Client: What is the starting design, and how does it sit? My target is glucose-6-phosphate isomerase from the DPANN group.

Target sequence: MTDYKSTIRKFEKGYEKKGTRKLKDIKDRFIDGKEVENILKEEGNLEVYETFTKSFSPMKLTLTVVNPGKVGKEFYLTKGHVHKNRTPEFYILLEGMGSLVLQKAGKSKEVKLKKGKIALISEGWAHRLTNTGRKKLKVLTIYHENSKPDYNLKFKKRITKK

Starting nanobody sequence: QVQLQESGGGLEQPGGSLRLSCATSGVTSMLLSIGWYRQAPGKQRELVATFYESGPPKYADFVEGRFTISRDNAKNTVYLQMNGLRPEDTAVYYCHAMNLVLERLSLSNYWGQGTQVTVSS

The two are predicted to dock like this:
Amino acid sequence: MTDYKSTIRKFEKGYEKKGTRKLKDIKDRFIDGKEVENILKEEGNLEVYETFTKSFSPMKLTLTVVNPGKVGKEFYLTKGHVHKNRTPEFYILLEGMGSLVLQKAGKSKEVKLKKGKIALISEGWAHRLTNTGRKKLKVLTIYHENSKPDYNLKFKKRITKK
Amino acid sequence: QVQLQESGGGLEQPGGSLRLSCATSGVTSMLLSIGWYRQAPGKQRELVATFYESGPPKYADFVEGRFTISRDNAKNTVYLQMNGLRPEDTAVYYCHAMNLVLERLSLSNYWGQGTQVTVSS
């Protein structure tokens, strides 16, 4: 069994660019906006996920770390995007449990991530990561350095605890 | 270790055809992509066509349907069929492979020596 813990820690310390998304930053991505406001009042502007990026020209590697949590029944998720310049993206599960929500031309599907497997996001598919587990979800993404994300979209499919 | 060897370049007339070959060896289980780049004099190296680990191949816009990438896994060879050649296709064509190294969360890039394609006007 391959243990990535030390390698992940080195990546988190050796990044070139770090991003952080807190609950307020992505409030409109959750179905229950009223519950987001309740959480903001009672618990504060909780961190939902971080990204750590390094360049390996012509590609970039981003480690995405999504905290466990929910807004109502809806699991914590990433903002989600599609590439304007129609480039693919690779997803590799390192730790935790999660799913990708994929969407193209009004059709949606969920792909459960499996450790040791590479998930390819084909050109034109909007994609969003969801943490369905009780621990931090750590996913490595690989994409072309010239990728242009478009965040101006809404996802139809939601991942909730039943 | 990954090794890439190109062949099939040469001199051609506009509208002609060439087929480039890239013999591969030492490919690891975490191959993310394998394909072709080109570099014309005074220009930056640019993607022509590539296979990703899965899904359909990707072509640069300037290909305009003239080139086709294919592979023969039994021969460990990747091909670029180039039809409708134009003078602006003149360049050194490079085979390129990219592997993910999970133990380091890094990428390794491998390049061939290049093969010259010249399209006379």
């Amino acid at each position: 069994m391959t243990d990535y813990k030390s390698t992940i820690r080195k990546f988190e310390k050796g990044y070139e660019k770090k991003g952080t998304r807190k609950l307020k930053d992505i409030k409109d991505r959750f179905i229950d906006g009223k519950e987001v406001e309740n959480i903001l009042k009672e618990e504060g502007n909780l961190e939902v996920y971080e990204t750590f990026t390094k360049s390996f020209s012509p590609m970039k590697l981003t480690l995405t770390v999504v905290n466990p949590g929910k807004v109502g029944k809806e699991f914590y998720l990433t903002k989600g995007h599609v590439h304007k310049n129609r480039t693919p993206e690779f997803y590799i599960l390192l730790e935790g449990m999660g799913s990708l929500v994929l969407q193209k031309a009004g059709k949606s599907k969920e792909v459960k991530l499996k450790k040791g497997k590479i998930a390819l996001i084909s050109e034109g598919w909007a994609h969003r990561l969801t943490n369905t587990g009780r621990k931090k979800l750590k996913v490595l993404t690989i994409y072309h350095e010239n990728s242009k994300p478009d965040y101006n979209l809404k996802f139809k499919k939601r991942i909730t605890k039943k | 270790q990954v090794q890439l060897q190109e062949s099939g370049g040469g001199l051609e007339q506009p509208g002609g055809s060439l087929r480039l070959s890239c013999a591969t060896s030492g490919v690891t289980s975490m191959l993310l992509s394998i394909g072709w780049y080109r570099q014309a004099p005074g220009k930056q190296r640019e993607l022509v066509a590539t296979f990703y680990e899965s899904g359909p191949p990707k072509y640069a816009d300037f290909v305009e349907g003239r080139f086709t990438i294919s592979r023969d896994n039994a021969k460990n060879t990747v091909y670029l069929q180039m039809n409708g050649l134009r003078p602006e296709d003149t360049a050194v064509y490079y085979c390129h492979a990219m592997n993910l190294v999970l133990e380091r969360l890094s990428l390794s890039n491998y390049w061939g020596q290049g093969t010259q394609v010249t399209v006379s006007s």

Consultant: The structures and binding effects here are computed estimates, not measurements. Numbering runs sequentially along each chain, without an antibody scheme.

The nanobody's CDR3 lays M98, L100, L102, L105 and L107 over a largely hydrophobic surface, spanning the target's N-terminal helix and strand residues F56, M59, L61, I92 and I142. From the other loops, L32 and Y52 rest on target F90, and K58 forms a salt bridge with target E123. Each design is compared with the baseline, the best one so far.

Client: Binder E53, in CDR2, only grazes target F90 and I118. What does E53G do?

Consultant: It brings a predicted gain and becomes the baseline. Glycine still brushes F90. The likely benefit is removing a charge beside hydrophobic residues, or freeing the loop's backbone.

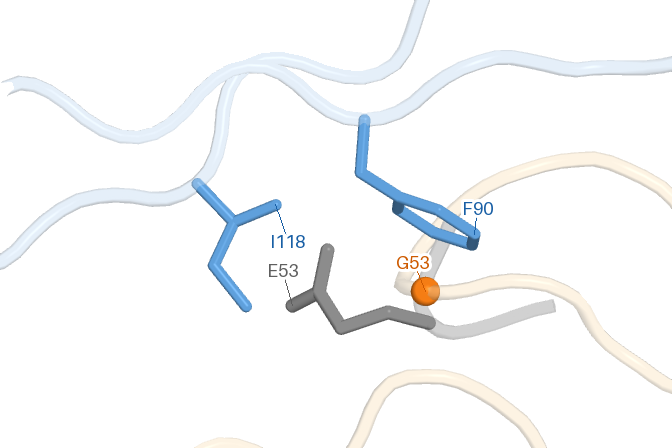
E53G beside target F90 and I118, with the old side chain gray, the new one orange and target residues blue. Here and below, any dashes link polar atoms that lie close in one sampled model; the text goes by what most predictions agree on, which may be fewer bonds.

Client: What about L102D, E103F and S106A in CDR3? L102 packs against target Y4, the E103 backbone hydrogen-bonds to T7, and S106 touches F56.

Consultant: Predicted binding is much weaker. The binder shifts, D102 and A106 have no stable partners, and the F103 backbone bonds to Y4 instead. Aspartate probably suits a leucine's hydrophobic site poorly, though any of the mutations could contribute.

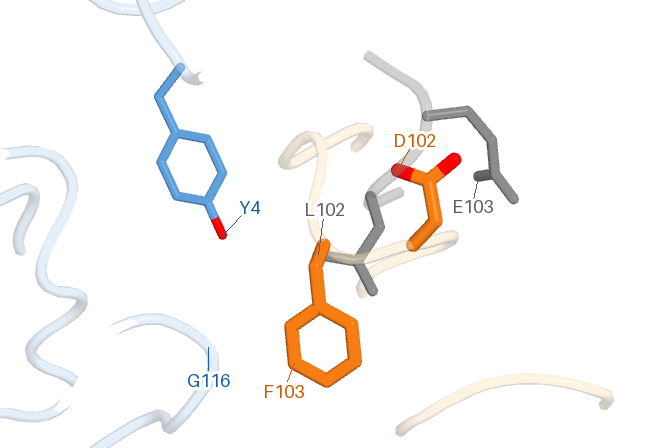
L102D and E103F near target Y4 and G116, with the old binder superimposed on the new pose.

Client: And E103P with L107V? E103 has that backbone bond, while L107 lies against target F56, M59, L61 and I142.

Consultant: The pair underperforms badly in silico. Proline keeps the T7 bond, but valine reaches only F56 and L61, and binder L100 loses I92, L140 and I142. Together they may disturb how the loop lies on the strands.

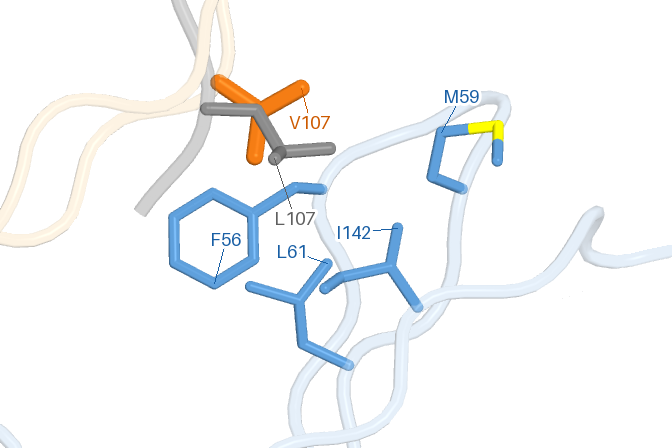
L107V with target F56, M59, L61 and I142.

Client: What if L107V alone shortens that same leucine?

Consultant: Predicted binding is essentially unchanged, so the baseline stays. Valine again holds F56 and L61. Leucine's extra reach seems dispensable, so the previous loss presumably involved proline in that setting.

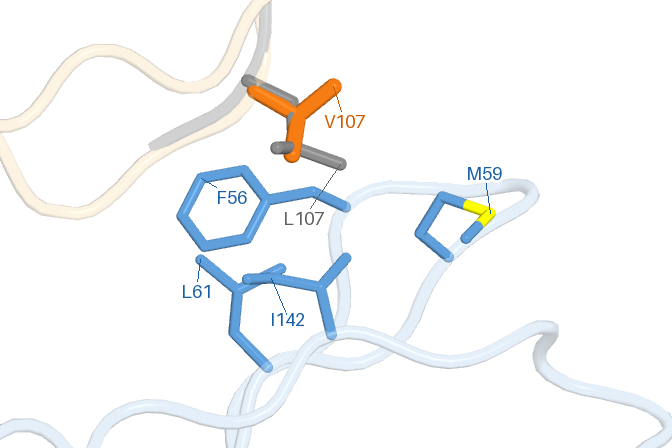
L107V on its own, with target F56, M59, L61 and I142.

Client: Suppose L107V comes with M98F, replacing the CDR3 methionine that touches target M59.

Consultant: This outperforms the baseline in silico, and both mutations carry forward. F98 contacts M59 and I142, while V107 retains F56. The pose shifts, bringing binder Y37 and H96 onto target P58, with Y37 also hydrogen-bonding to H144. Since L107V alone is neutral, phenylalanine probably drives the gain, perhaps by filling space the valine leaves.

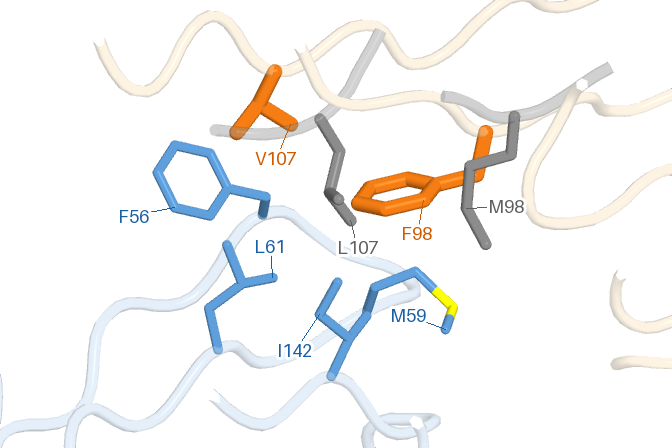
M98F and L107V among target F56, M59, L61 and I142.

Client: How do F98Y and L100Y fare? F98 sits on target M59 and I142, and its CDR3 neighbor L100 on L61 and I142.

Consultant: They give a large predicted loss, with no reliable placement of the binder. Added bulk and hydroxyl groups might fit this hydrophobic patch badly, but there are no trustworthy contacts to show it.

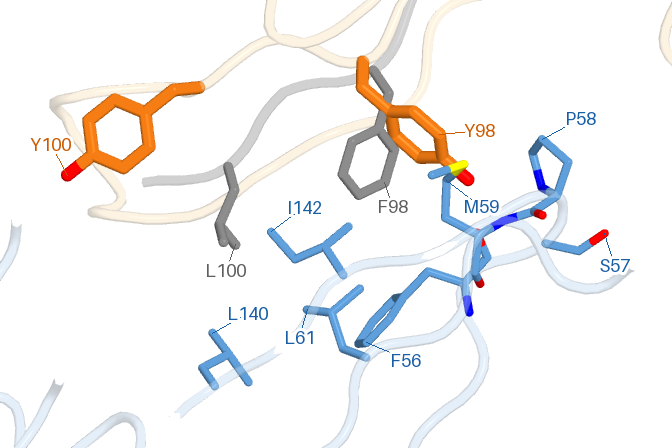
F98Y and L100Y, superimposed on the earlier pose, near target M59, L61 and I142.

Client: What about the same F98Y with N109L? Late in CDR3, N109 hydrogen-bonds to the backbone of target F56 and S57.

Consultant: Predicted binding falls sharply. Y98 touches P58 and M59 rather than reaching I142, L109 rests on P58, and binder Y37 and H96 lose their hold. Leucine's side chain cannot supply asparagine's hydrogen bonds, and the tyrosine hydroxyl may also cost something.

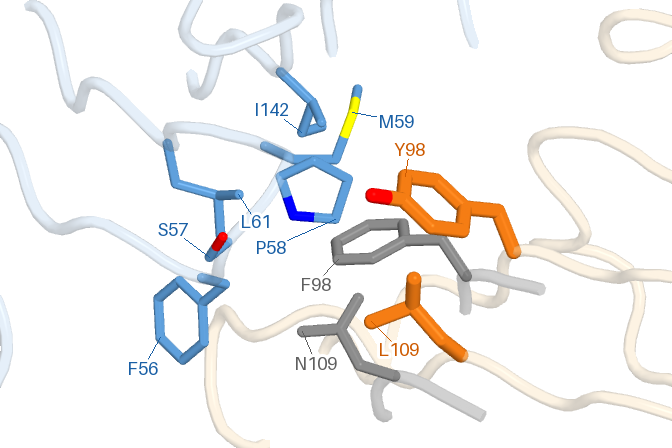
F98Y and N109L around target F56, S57, P58, M59 and I142.

Client: Take L32N with N109T. L32, in CDR1, packs against target F90, and N109 makes those backbone bonds.

Consultant: That is a large predicted loss. N32 has no lasting contact, and T109 merely skims F56 and S57. Threonine is polar but perhaps too short to bond there; either mutation could be responsible.

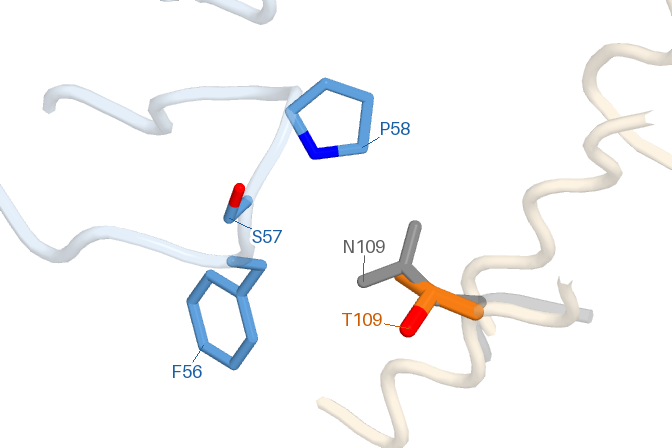
N109T beside target F56, S57 and P58.

Client: And R104F with N109M? Besides N109's bonds, this involves CDR3's R104, whose backbone bonds link it to target T7 and K10.

Consultant: This design underperforms in silico. F104 hardly meets T7, M109 lies on P58, and the binder moves, pulling Y37 and H96 away. Losing hydrogen bonds at both sites plausibly outweighs the added hydrophobic surface.

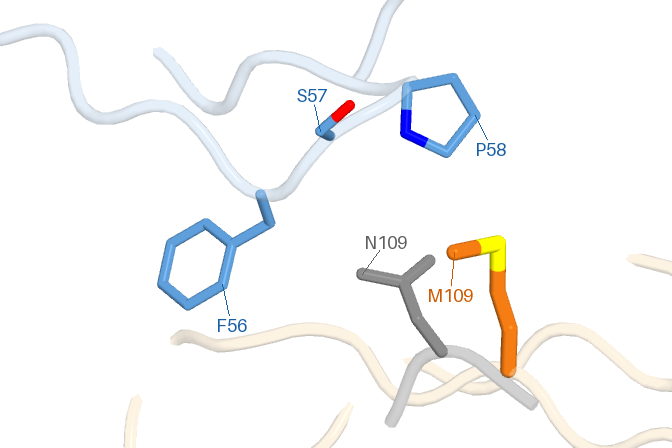
N109M beside target F56, S57 and P58.

Client: What does L32N do by itself, at the contact with target F90?

Consultant: Predicted binding is far weaker. Asparagine again finds no steady partner, so this mutation could account for the loss seen with N109T. Although similar in size to leucine, a polar amide is probably a poor cover for the F90 ring.

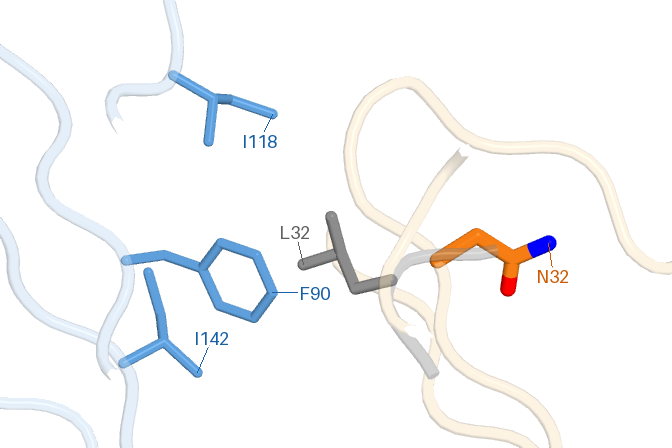
L32N with target F90, I118 and I142.

Client: How about L102R, L105F and N109S? L102 packs against target Y4 and I92, L105 against T7, K10, F11 and K54, and both bond to T7 through the backbone. N109 holds F56 and S57.

Consultant: The result is a large predicted loss. F105 spreads across Y4, T7, I8, F11, L94 and L140, but R102 keeps only Y4, both T7 bonds go, and S109 disengages. Broader packing apparently cannot replace those interactions, though no single mutation is isolated.

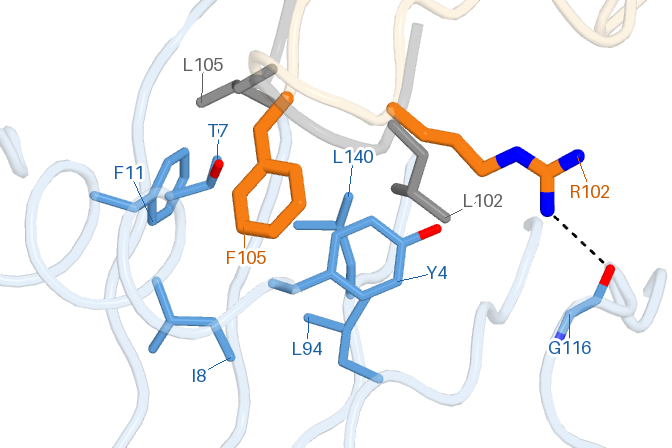
L102R and L105F near target Y4, T7, F11, L94 and L140.

Client: H96, at the base of CDR3, leans on target P58. What happens with H96N?

Consultant: Predicted binding is weaker. Asparagine still touches P58, and binder F98 gains F56 and L61, but N109 loses its bond to F56. Histidine's ring may support the local geometry better.

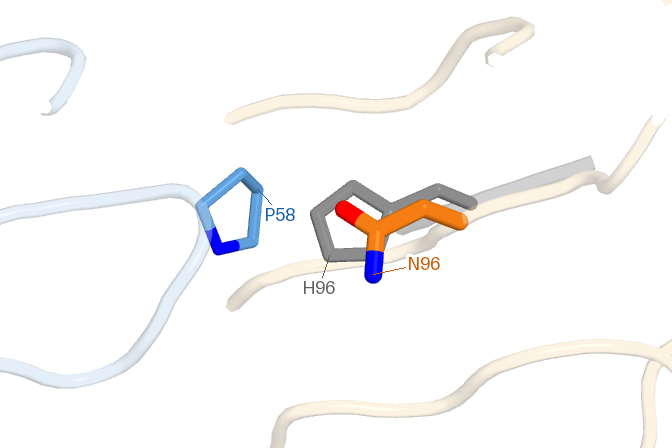
H96N next to target P58.

Client: And Y52T, where the CDR2 tyrosine covers target P88 and F90?

Consultant: It underperforms the baseline in silico. Threonine touches the same residues, presumably with less surface than an aromatic ring offers. Farther away, binder L100 loses L61, and R104 its bond to T7.

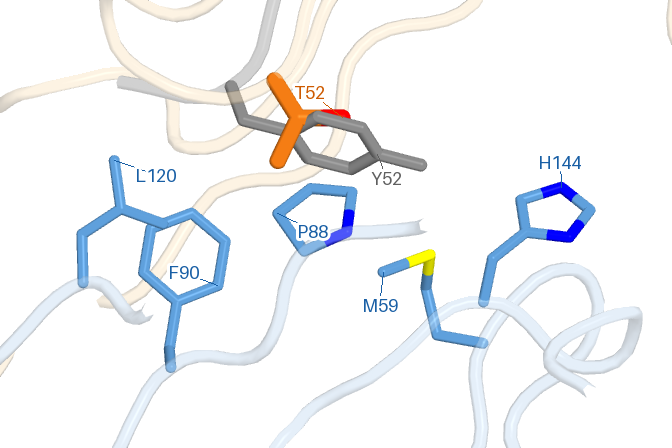
Y52T with target P88, F90, L120 and H144.

Client: Consider I34M, N99R and E103P. Neither I34 in CDR1 nor N99 in CDR3 steadily touches the target; E103 packs against T2 and Y4 and bonds to T7 through its backbone.

Consultant: Together they yield a predicted gain, and all join the baseline. P103 preserves those contacts, M34 and R99 remain without partners, and binder L102 now packs against T7, though L102 and R104 lose their bonds to it. The contacts don't explain the gain. Loop shaping might, but E103P also appears in an earlier loss, so context seems to matter.

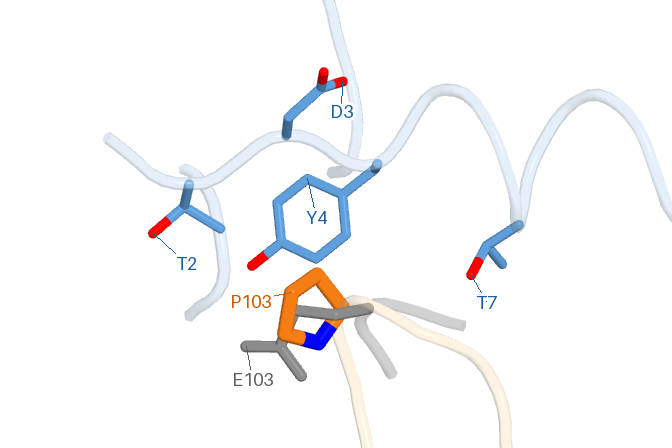
E103P beside target T2, D3, Y4 and T7.

Client: What of F98L, P103L and V107W? F98 contacts target M59 and I142, P103 meets T2, Y4 and T7, and V107 touches F56.

Consultant: They underperform heavily in silico, leaving no dependable pose. Hydrophobicity alone seems insufficient: tryptophan may crowd the site, while the leucines give up an aromatic ring and a backbone constraint.

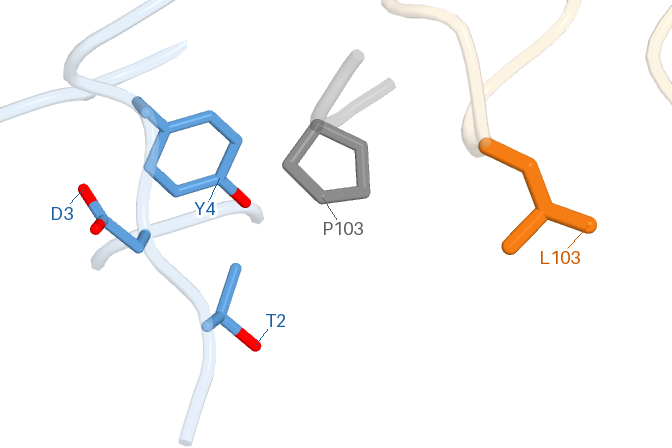
P103L, superimposed on the earlier pose, near target T2, D3 and Y4.

Client: And K58D with F98Q? In CDR2, K58 pairs with target E123 and bonds to the N85 backbone; F98 rests on M59 and I142.

Consultant: Predicted binding is much weaker, and the binder's position is unresolved. Aspartate could repel E123, and glutamine would bring a polar group onto hydrophobic residues. Either might suffice.

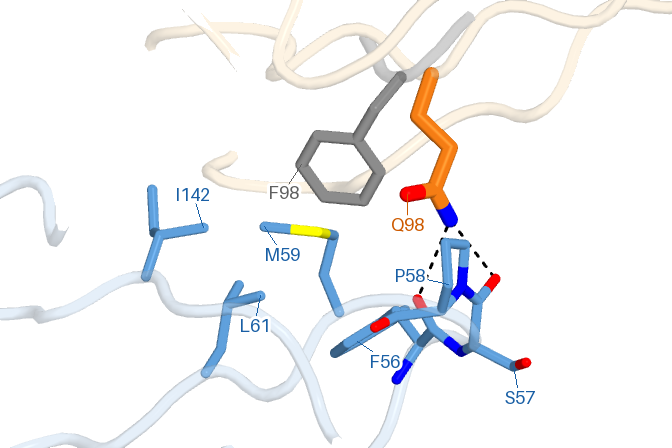
F98Q with target F56, M59, L61 and I142.

Client: What about Y52T, G55Q and N109F? Y52 covers target P88 and F90, G55 in CDR2 brushes L120, and N109 bonds to F56 and S57.

Consultant: They produce a large predicted loss. In a shifted pose, T52 keeps its partners, Q55 hydrogen-bonds to S122, and F109 packs against F56, M59 and L61, while binder F98 leaves M59. Y52T is already unfavorable alone, and F109 may compete with F98 while sacrificing the backbone bonds.

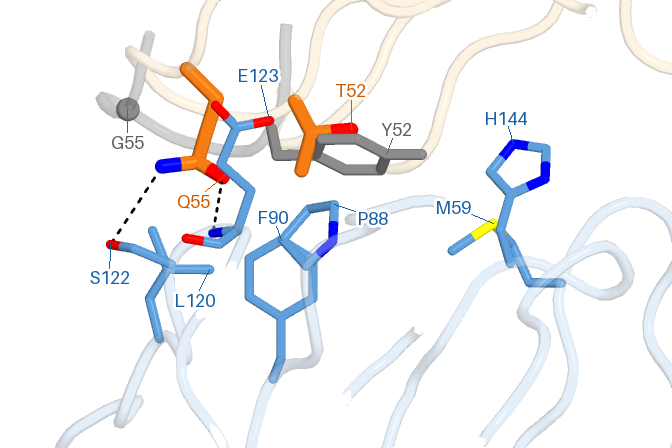
Y52T and G55Q near target P88, F90, L120 and S122.

Client: Which design is best overall?

Consultant: The one carrying I34M, E53G, M98F, N99R, E103P and L107V. It shows a large predicted gain over the start, with a confidently modelled interface.

Final sequence: QVQLQESGGGLEQPGGSLRLSCATSGVTSMLLSMGWYRQAPGKQRELVATFYGSGPPKYADFVEGRFTISRDNAKNTVYLQMNGLRPEDTAVYYCHAFRLVLPRLSVSNYWGQGTQVTVSS

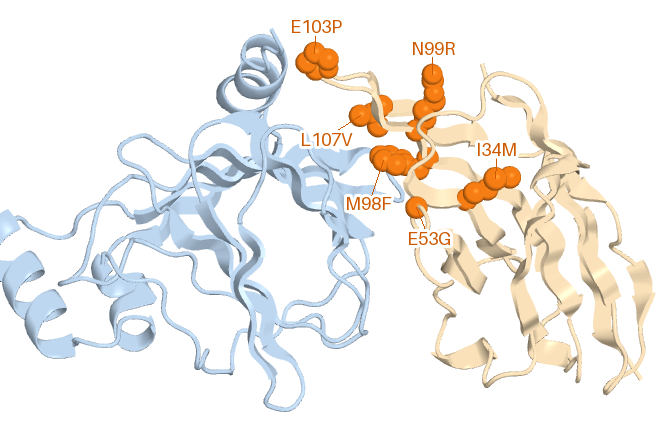
The final complex, with the target pale blue, the binder pale orange and side chains differing from the start as orange spheres.

Client: So what does this target want from a binder?

Consultant: The predictions favor well-fitted hydrophobic side chains: binder L32 on target F90, aromatic Y52 on P88 and F90, F98 on M59 and I142, L100 on I142, and L102 and L105 against the N-terminal helix. Leucine or valine can serve at 107, and glycine is preferred to glutamate at 53.

Around that core, they favor H96 against target P58, Y37 bonding to H144, positive K58 facing E123, and N109 bonding to the F56 and S57 backbone. Every design replacing N109 or K58 is a predicted loss, although always with other mutations. Avoid a polar residue at 32 and smaller replacements at 52 or 96, and be wary of polar groups at 98, charge at 102, or added bulk that displaces CDR3.